Designing a minibinder against a Cytophagales cupin domain

The target was a cupin domain-containing protein from Cytophagales.

Target sequence: MEINAQNKIVRNELQNINVEKREVSLIRIVEIEFQAGQNAPLHNHPCPIVGQIVSGTCLVQIDGENPQFLKSGDTFYEPANTQIIHFDNYSQTEPMKFIAYYLTNGEKDLTEILETKEK

Starting binder sequence: DEELMRRMIEDAKKNPDDPKFLKGLLVSAAAFMVESGEKNKSLIKDLKEQFKLYPDLQNEDYEEFIKEYGQ

Here is the predicted structure of the unmutated complex.
């Protein structure tokens, strides 16, 4: 709820995320584009990631949570060391673009691909 | 985007293994139709039919969808 009596600056909270306390010494900001129908493999990250969909439609599912369909302007959060079940461009005809902010402490490998042996 | 919503409905009809995924498909399609002012009667009817098959999934987004389009 905005309580600014002057109404000159409008603030709209998009997400409020509780993150385990950690040291962050290097933030990497990456613009990523998925082609139509492109899906991320099952993966995790050693650091938390926040981001925002620039264009297109993203299917996101964090292990243990409900899937969400995100559109342009929607934000997302990928917790550290948690399986990302889906991070997919759900459109079969249009690309999807997003910006990801990796909150790192100098980790060099920011994504670990997890092999799915069986479905 | 009618193509996106059509795919959501078609994927729901395939009975995905993950009940949470099925809910995500139907709930998101409902929200997207309301936001876009969808007018394709065939798509609207198809979504209504899917929610009738899964009454447990009728949440706030479904309630807004029915308010907009009728039962």
């Amino acid at each position: 709820m905005e309580i600014n009596a002057q109404n000159k600056i409008v603030r709209n909270e998009l997400q409020n995320i509780n993150v385990e306390k950690r040291e962050v010494s290097l933030i990497r900001i990456v613009e990523i584009e998925f082609q139509a129908g492109q899906n991320a493999p099952l993966h995790n990250h050693p650091c938390p990631i926040v981001g925002q969909i620039v264009s297109g439609t993203c299917l996101v599912q964090i292990d243990g949570e409900n899937p969400q369909f995100l559109k342009s302007g929607d934000t997302f959060y990928e917790p550290a060391n948690t399986q990302i079940i889906h991070f997919d461009n759900y459109s079969q005809t249009e690309p999807m673009k997003f910006i990801a902010y990796y909150l790192t402490n100098g980790e060099k490998d920011l994504t670990e691909i997890l092999e799915t042996k069986e479905k | 985007d009618e193509e996106l919503m059509r795919r959501m409905i078609e994927d729901a009809k395939k009975n995905p293994d993950d009940p949470k995924f099925l809910k995500g498909l139907l709930v998101s399609a409902a929200a997207f139709m309301v936001e876009s002012g969808e007018k394709n009667k065939s798509l609207i009817k198809d979504l209504k039919e899917q929610f009738k098959l899964y009454p447990d999934l009728q949440n706030e987004d479904y309630e807004e969808f029915i308010k907009e389009y009728g039962q």

All structures here, and every gain, loss or lack of change in binding, were computed estimates rather than measurements.

The first design made the replacement L4→I in helix 1 of the binder. The predicted consequence was much stronger binding. Leucine had rested against target T57 and Y90, and isoleucine kept those contacts while also reaching S91. Nearby, binder E3 gained hydrogen bonds to target S91 and the Q92 backbone, while binder R7 left Q92. The β-branched side chain may have seated the helix better against this loop. This design became the parent sequence.

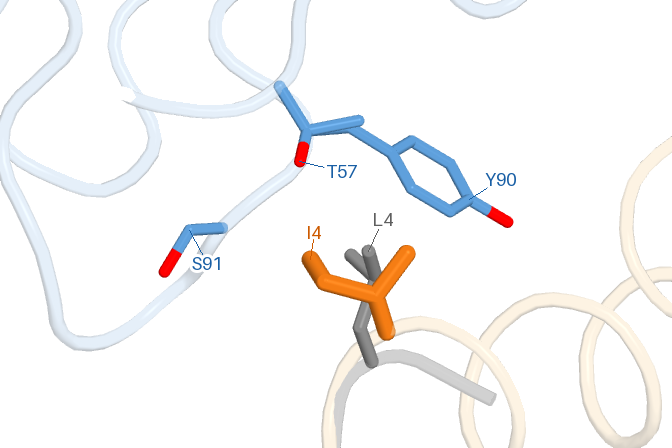
L4→I beside target T57, Y90 and S91, with the old side chain gray, the new one orange and target residues blue. Here and below, any dashes link polar atoms that lie close in one sampled model; the discussion ignores those that don't recur across predictions.

With K20→P, M33→A and E68→R, the binder was predicted to bind less well. K20, in helix 2, had donated a hydrogen bond to the backbone of target G64, whereas proline only grazed target N66 and P67. Positions 33 and 68 had no lasting target contact before or after. The lost bond might have mattered, but so might changes within the binder, and none of the replacements was kept.

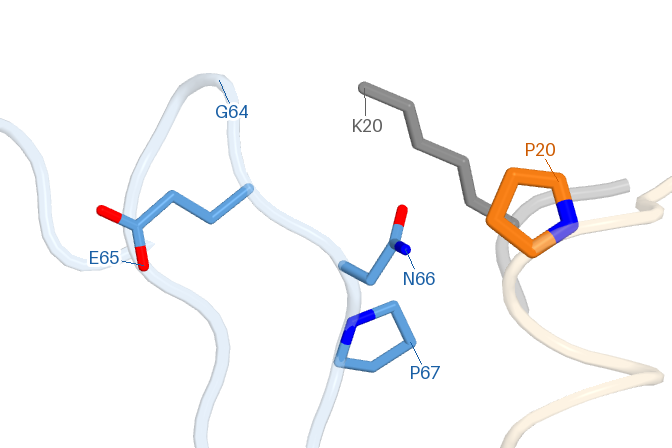
K20→P near target G64, E65, N66 and P67.

Together, G24→D, K41→P and D61→V greatly weakened predicted binding, and the binder could no longer be placed reliably on the target. G24, in helix 2, had lain just within reach of target P67 and F69, while the other two positions made no regular contact. A carboxylate would be costly to bury against those nonpolar rings, making aspartate a plausible but unproven cause. The parent sequence stayed.

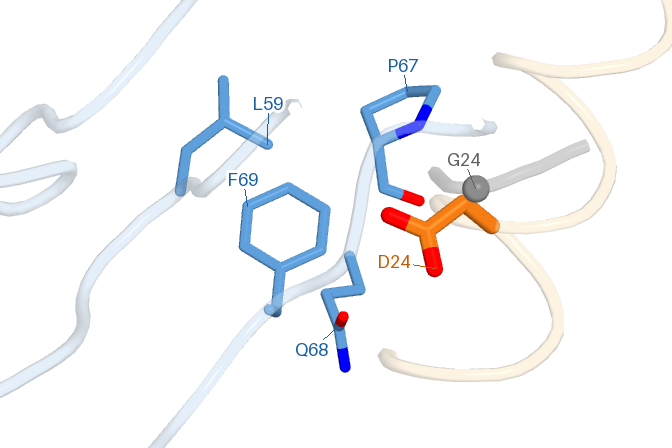
G24→D near target L59, P67, Q68 and F69.

The variant carrying K41→P alone seemed, in the prediction, to bind about as strongly as the parent sequence. Neither lysine nor proline engaged the target from this position in helix 3. The previous loss therefore probably involved G24→D or D61→V. The proline was not carried forward.

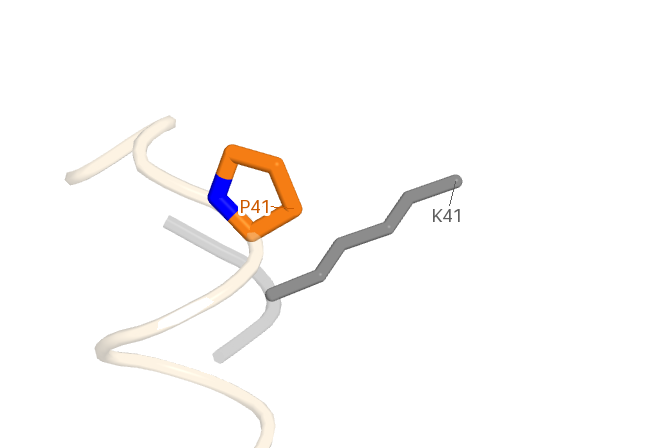
K41→P, with no target residue close enough to be shown.

The computed consequence of E3→Q, L25→I and F32→M was far weaker binding, with no dependable bound arrangement. Binder E3 had hydrogen-bonded to the target loop from S91 to T93. In helix 2, L25 and F32 had both lain against target F69, and F32 against K71 too. The replacements removed a charge, moved a branch point and took away an aromatic ring, and their effects could not be separated. All were dropped.

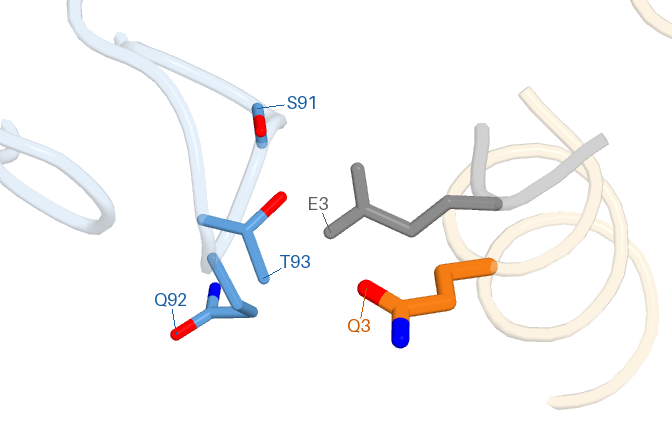
E3→Q beside target S91, Q92 and T93.

As for the K20→F, L25→E and S28→N variant, it was predicted to bind much worse, and its position on the target was uncertain. Phenylalanine could not supply the lysine's hydrogen bond to target G64. Binder L25 and S28 had both touched target F69, so the design put a charge and a larger polar group next to an aromatic ring. That likely suited the surface poorly, though no single replacement could be blamed. The parent sequence was retained.

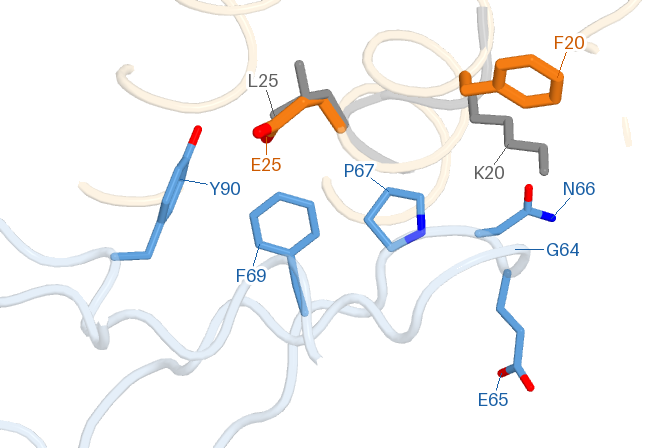
K20→F and L25→E, overlaid on the earlier design's pose, with target G64, E65, N66, P67, F69 and Y90.

The combination of E3→D, R7→Q and K20→P strengthened predicted binding. The shorter aspartate lost hold of the target's S91 to T93 loop, and proline again traded the G64 bond for a glancing touch on target N66 and P67. Glutamine, in helix 1, preserved arginine's packing against target Y90 and its hydrogen bond to that residue's backbone. The binder's own backbone at positions 7 and 8 now bonded to Y90 as well, which may have outweighed the losses. Evidently proline at 20 could be accommodated. All three replacements entered the parent sequence.

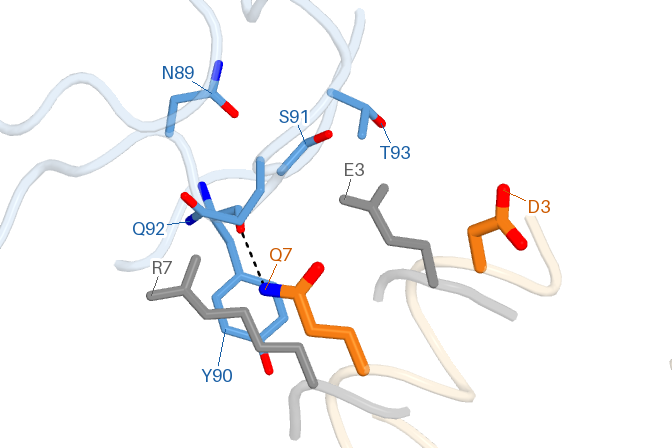
R7→Q and E3→D beside target N89, Y90, S91, Q92 and T93.

It appeared from the prediction that the F21→W variant bound far less strongly than the parent sequence, and no trustworthy complex emerged. F21, in helix 2, had fitted against target L59, P67 and F69, a nonpolar patch on the strands and an adjoining loop. Tryptophan is also aromatic, but its larger ring system probably could not fit the same space. Phenylalanine stayed.

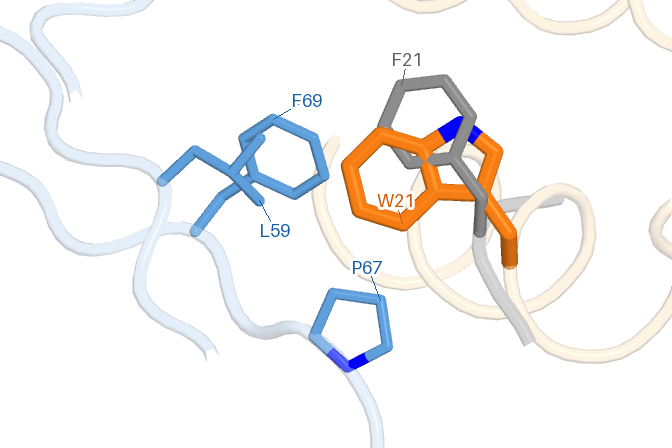
F21→W, overlaid on the earlier design's pose, with target L59, P67 and F69.

The predicted result of S28→Q was a large loss of binding, with the binder's placement left unresolved. The small serine in helix 2 had sat directly against target F69. Glutamine would need more room and a partner for its amide, and the close approach to the ring probably offered neither. This fitted the earlier loss with asparagine, although only glutamine was tested alone. Serine was kept.

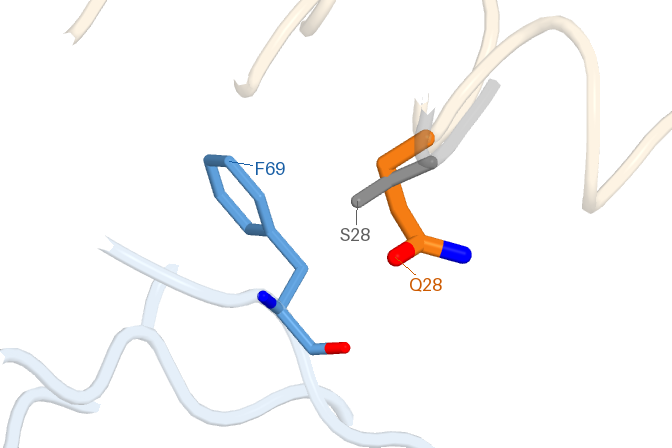
S28→Q beside target F69.

For the M8→Y variant, the prediction was much poorer binding and no credible docking. From helix 1, methionine had touched both target F69 and Y90, while its backbone hydrogen-bonded to Y90. A flexible, unbranched side chain can adapt to two neighbouring aromatic rings, whereas a rigid tyrosine may have held the helix away from them. The replacement was discarded.

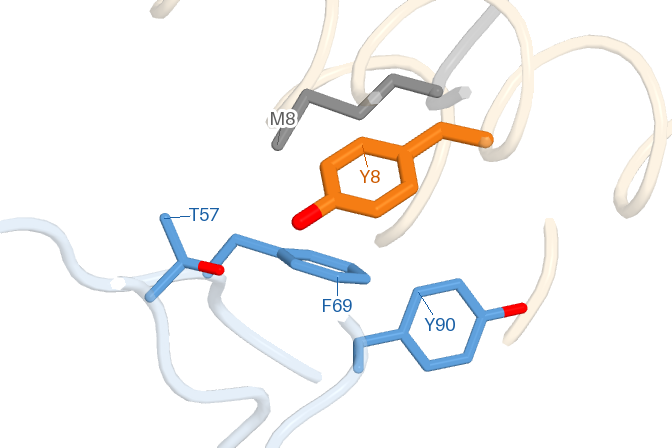
M8→Y among target T57, F69 and Y90.

Introducing Q7→Y, P20→K and E35→K sharply weakened computed binding and left the binding mode undefined. Binder Q7 had been packed and hydrogen-bonded against target Y90, while P20 had made only marginal contact. E35, in helix 2, had formed a salt bridge with target K71, and lysine there would turn attraction into repulsion. Either that reversal or the ring at position 7 could explain the loss; lysine at 20 had been tolerated earlier. The parent sequence was unchanged.

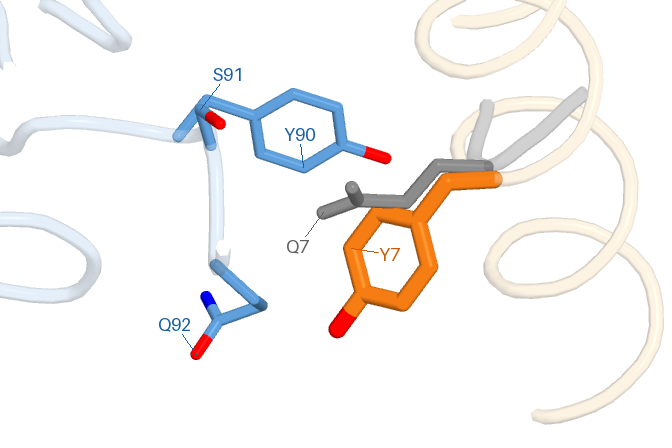
Q7→Y, overlaid on the earlier design's pose, with target Y90, S91 and Q92.

The Q7→F variant seemed, by computation, to bind far more weakly than the parent sequence, again without a reliable placement. Glutamine and arginine could each lie along target Y90 and donate a hydrogen bond to its backbone. Phenylalanine has no side-chain donor, and its ring may also have crowded the loop. Such crowding would apply to the preceding tyrosine too. Glutamine remained.

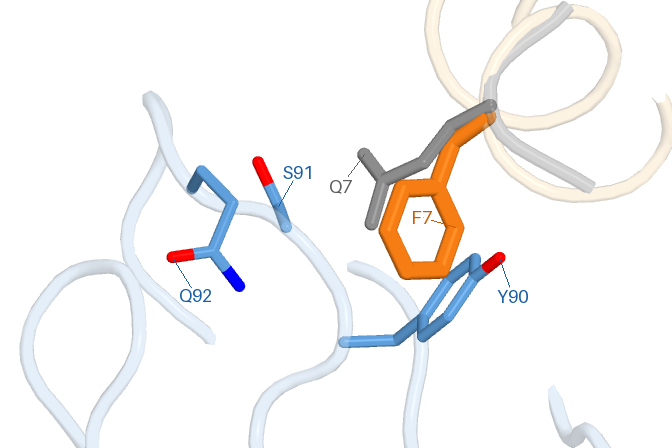
Q7→F, overlaid on the earlier design's pose, with target Y90, S91 and Q92.

The modelled consequence of Q7→R, P20→D and Y62→K was much weaker binding. Arginine still bonded to the backbone of target Y90 and also touched Q92, but the bonds from the binder backbone at 7 and 8 to Y90 disappeared. Binder F21 lost target F69, while binder F32 picked up T57, suggesting a shifted interface. Aspartate, like proline, only skimmed target N66 and P67. Position 62, in helix 4, had no persistent target contact, though losing its tyrosine might have disturbed the binder's fold. Since arginine had been tolerated before, the other replacements were the likelier causes. None was adopted.

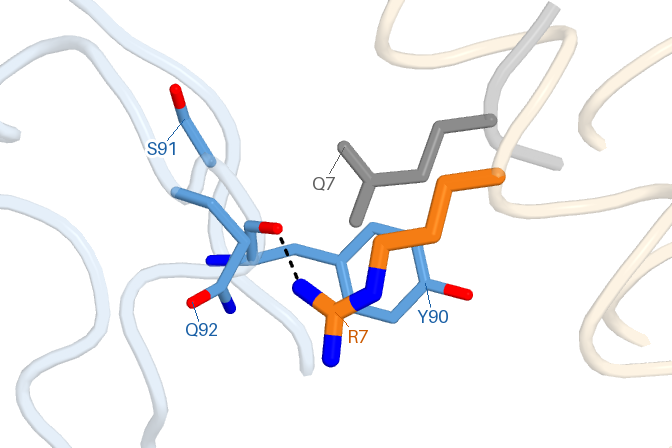
Q7→R beside target Y90, S91 and Q92.

With F32→I, the binder was expected to bind the target much worse. The phenylalanine ring had spanned target F69 and K71, whereas the shorter isoleucine made no sustained contact. Binder I4 also came away from target T57 and Y90. The ring's reach from helix 2 therefore seemed to help keep helix 1 seated too, and F32 was retained.

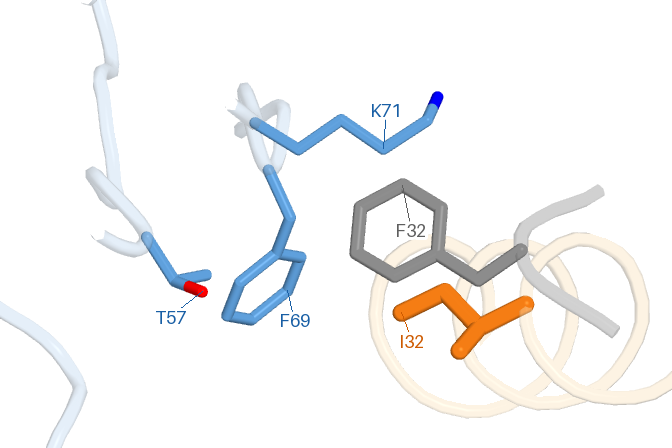
F32→I near target T57, F69 and K71.

Making D3→E, Q7→R and G24→A together strengthened predicted binding. The longer glutamate restored hydrogen bonds to target S91, T93 and the Q92 backbone, and arginine kept the interactions glutamine had made with Y90. Where glycine had hardly reached target P67 and F69, alanine's methyl group now sat against both, a natural match for nonpolar rings, and alanine also favors a helix. Binder P20 settled against target N66, although binder F32 lost F69. The credit could not be divided, and all three replacements passed into the parent sequence.

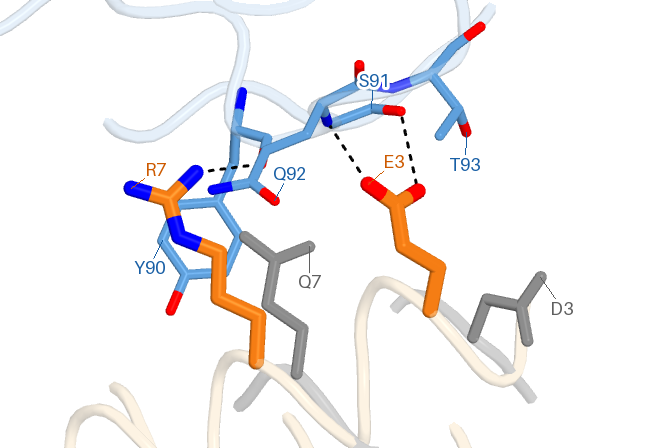
Q7→R and D3→E beside target Y90, S91, Q92 and T93.

The variant with R7→P, D11→P and F21→L appeared in the prediction to bind far less strongly than the parent sequence, and it found no convincing position on the target. Binder R7 and D11 had both hydrogen-bonded to target Y90. Prolines would remove those side-chain bonds and probably distort helix 1, while leucine would cover less of target L59, P67 and F69 than phenylalanine had. Any of these could have contributed, and none was kept.

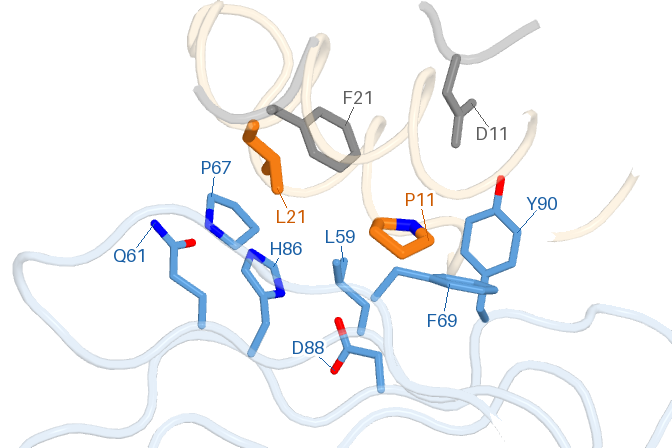
F21→L and D11→P with target L59, Q61, P67, F69, H86, D88 and Y90.

The best design was thus the one produced by D3→E, Q7→R and G24→A. It differed from the start only by L4→I, K20→P and G24→A, and was predicted to bind far better, with a confidently modelled interface.

Final binder sequence: DEEIMRRMIEDAKKNPDDPPFLKALLVSAAAFMVESGEKNKSLIKDLKEQFKLYPDLQNEDYEEFIKEYGQ

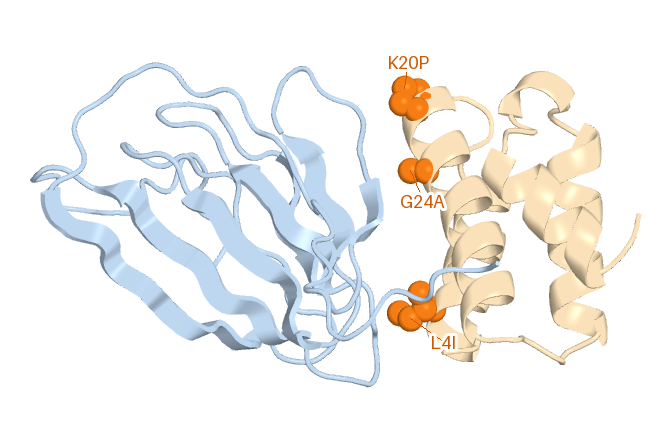
The final complex, with the target pale blue, the binder pale orange and side chains that differ from the start as orange spheres.

Overall, the predictions favored a close fit around target F69 and Y90. On binder helix 1, they favored isoleucine over leucine at 4, flexible methionine at 8, and arginine or glutamine at 7 to bond with the Y90 backbone. D11 also bonded to Y90, and glutamate at 3 reached the adjoining loop, although that contact was dispensable. On helix 2, they favored phenylalanine at 21 against target L59, P67 and F69, with nonpolar L25 and small residues, A24 and S28, facing F69. Phenylalanine at 32 and glutamate at 35 met target K71, and position 20 tolerated lysine or proline.

The clearest things to avoid, each predicted to be damaging alone, were phenylalanine at 7, tyrosine at 8, tryptophan at 21, glutamine at 28 and isoleucine at 32. Acidic residues facing F69, a positive charge opposite K71 and prolines within helix 1 also looked unfavorable, but were seen only alongside other replacements.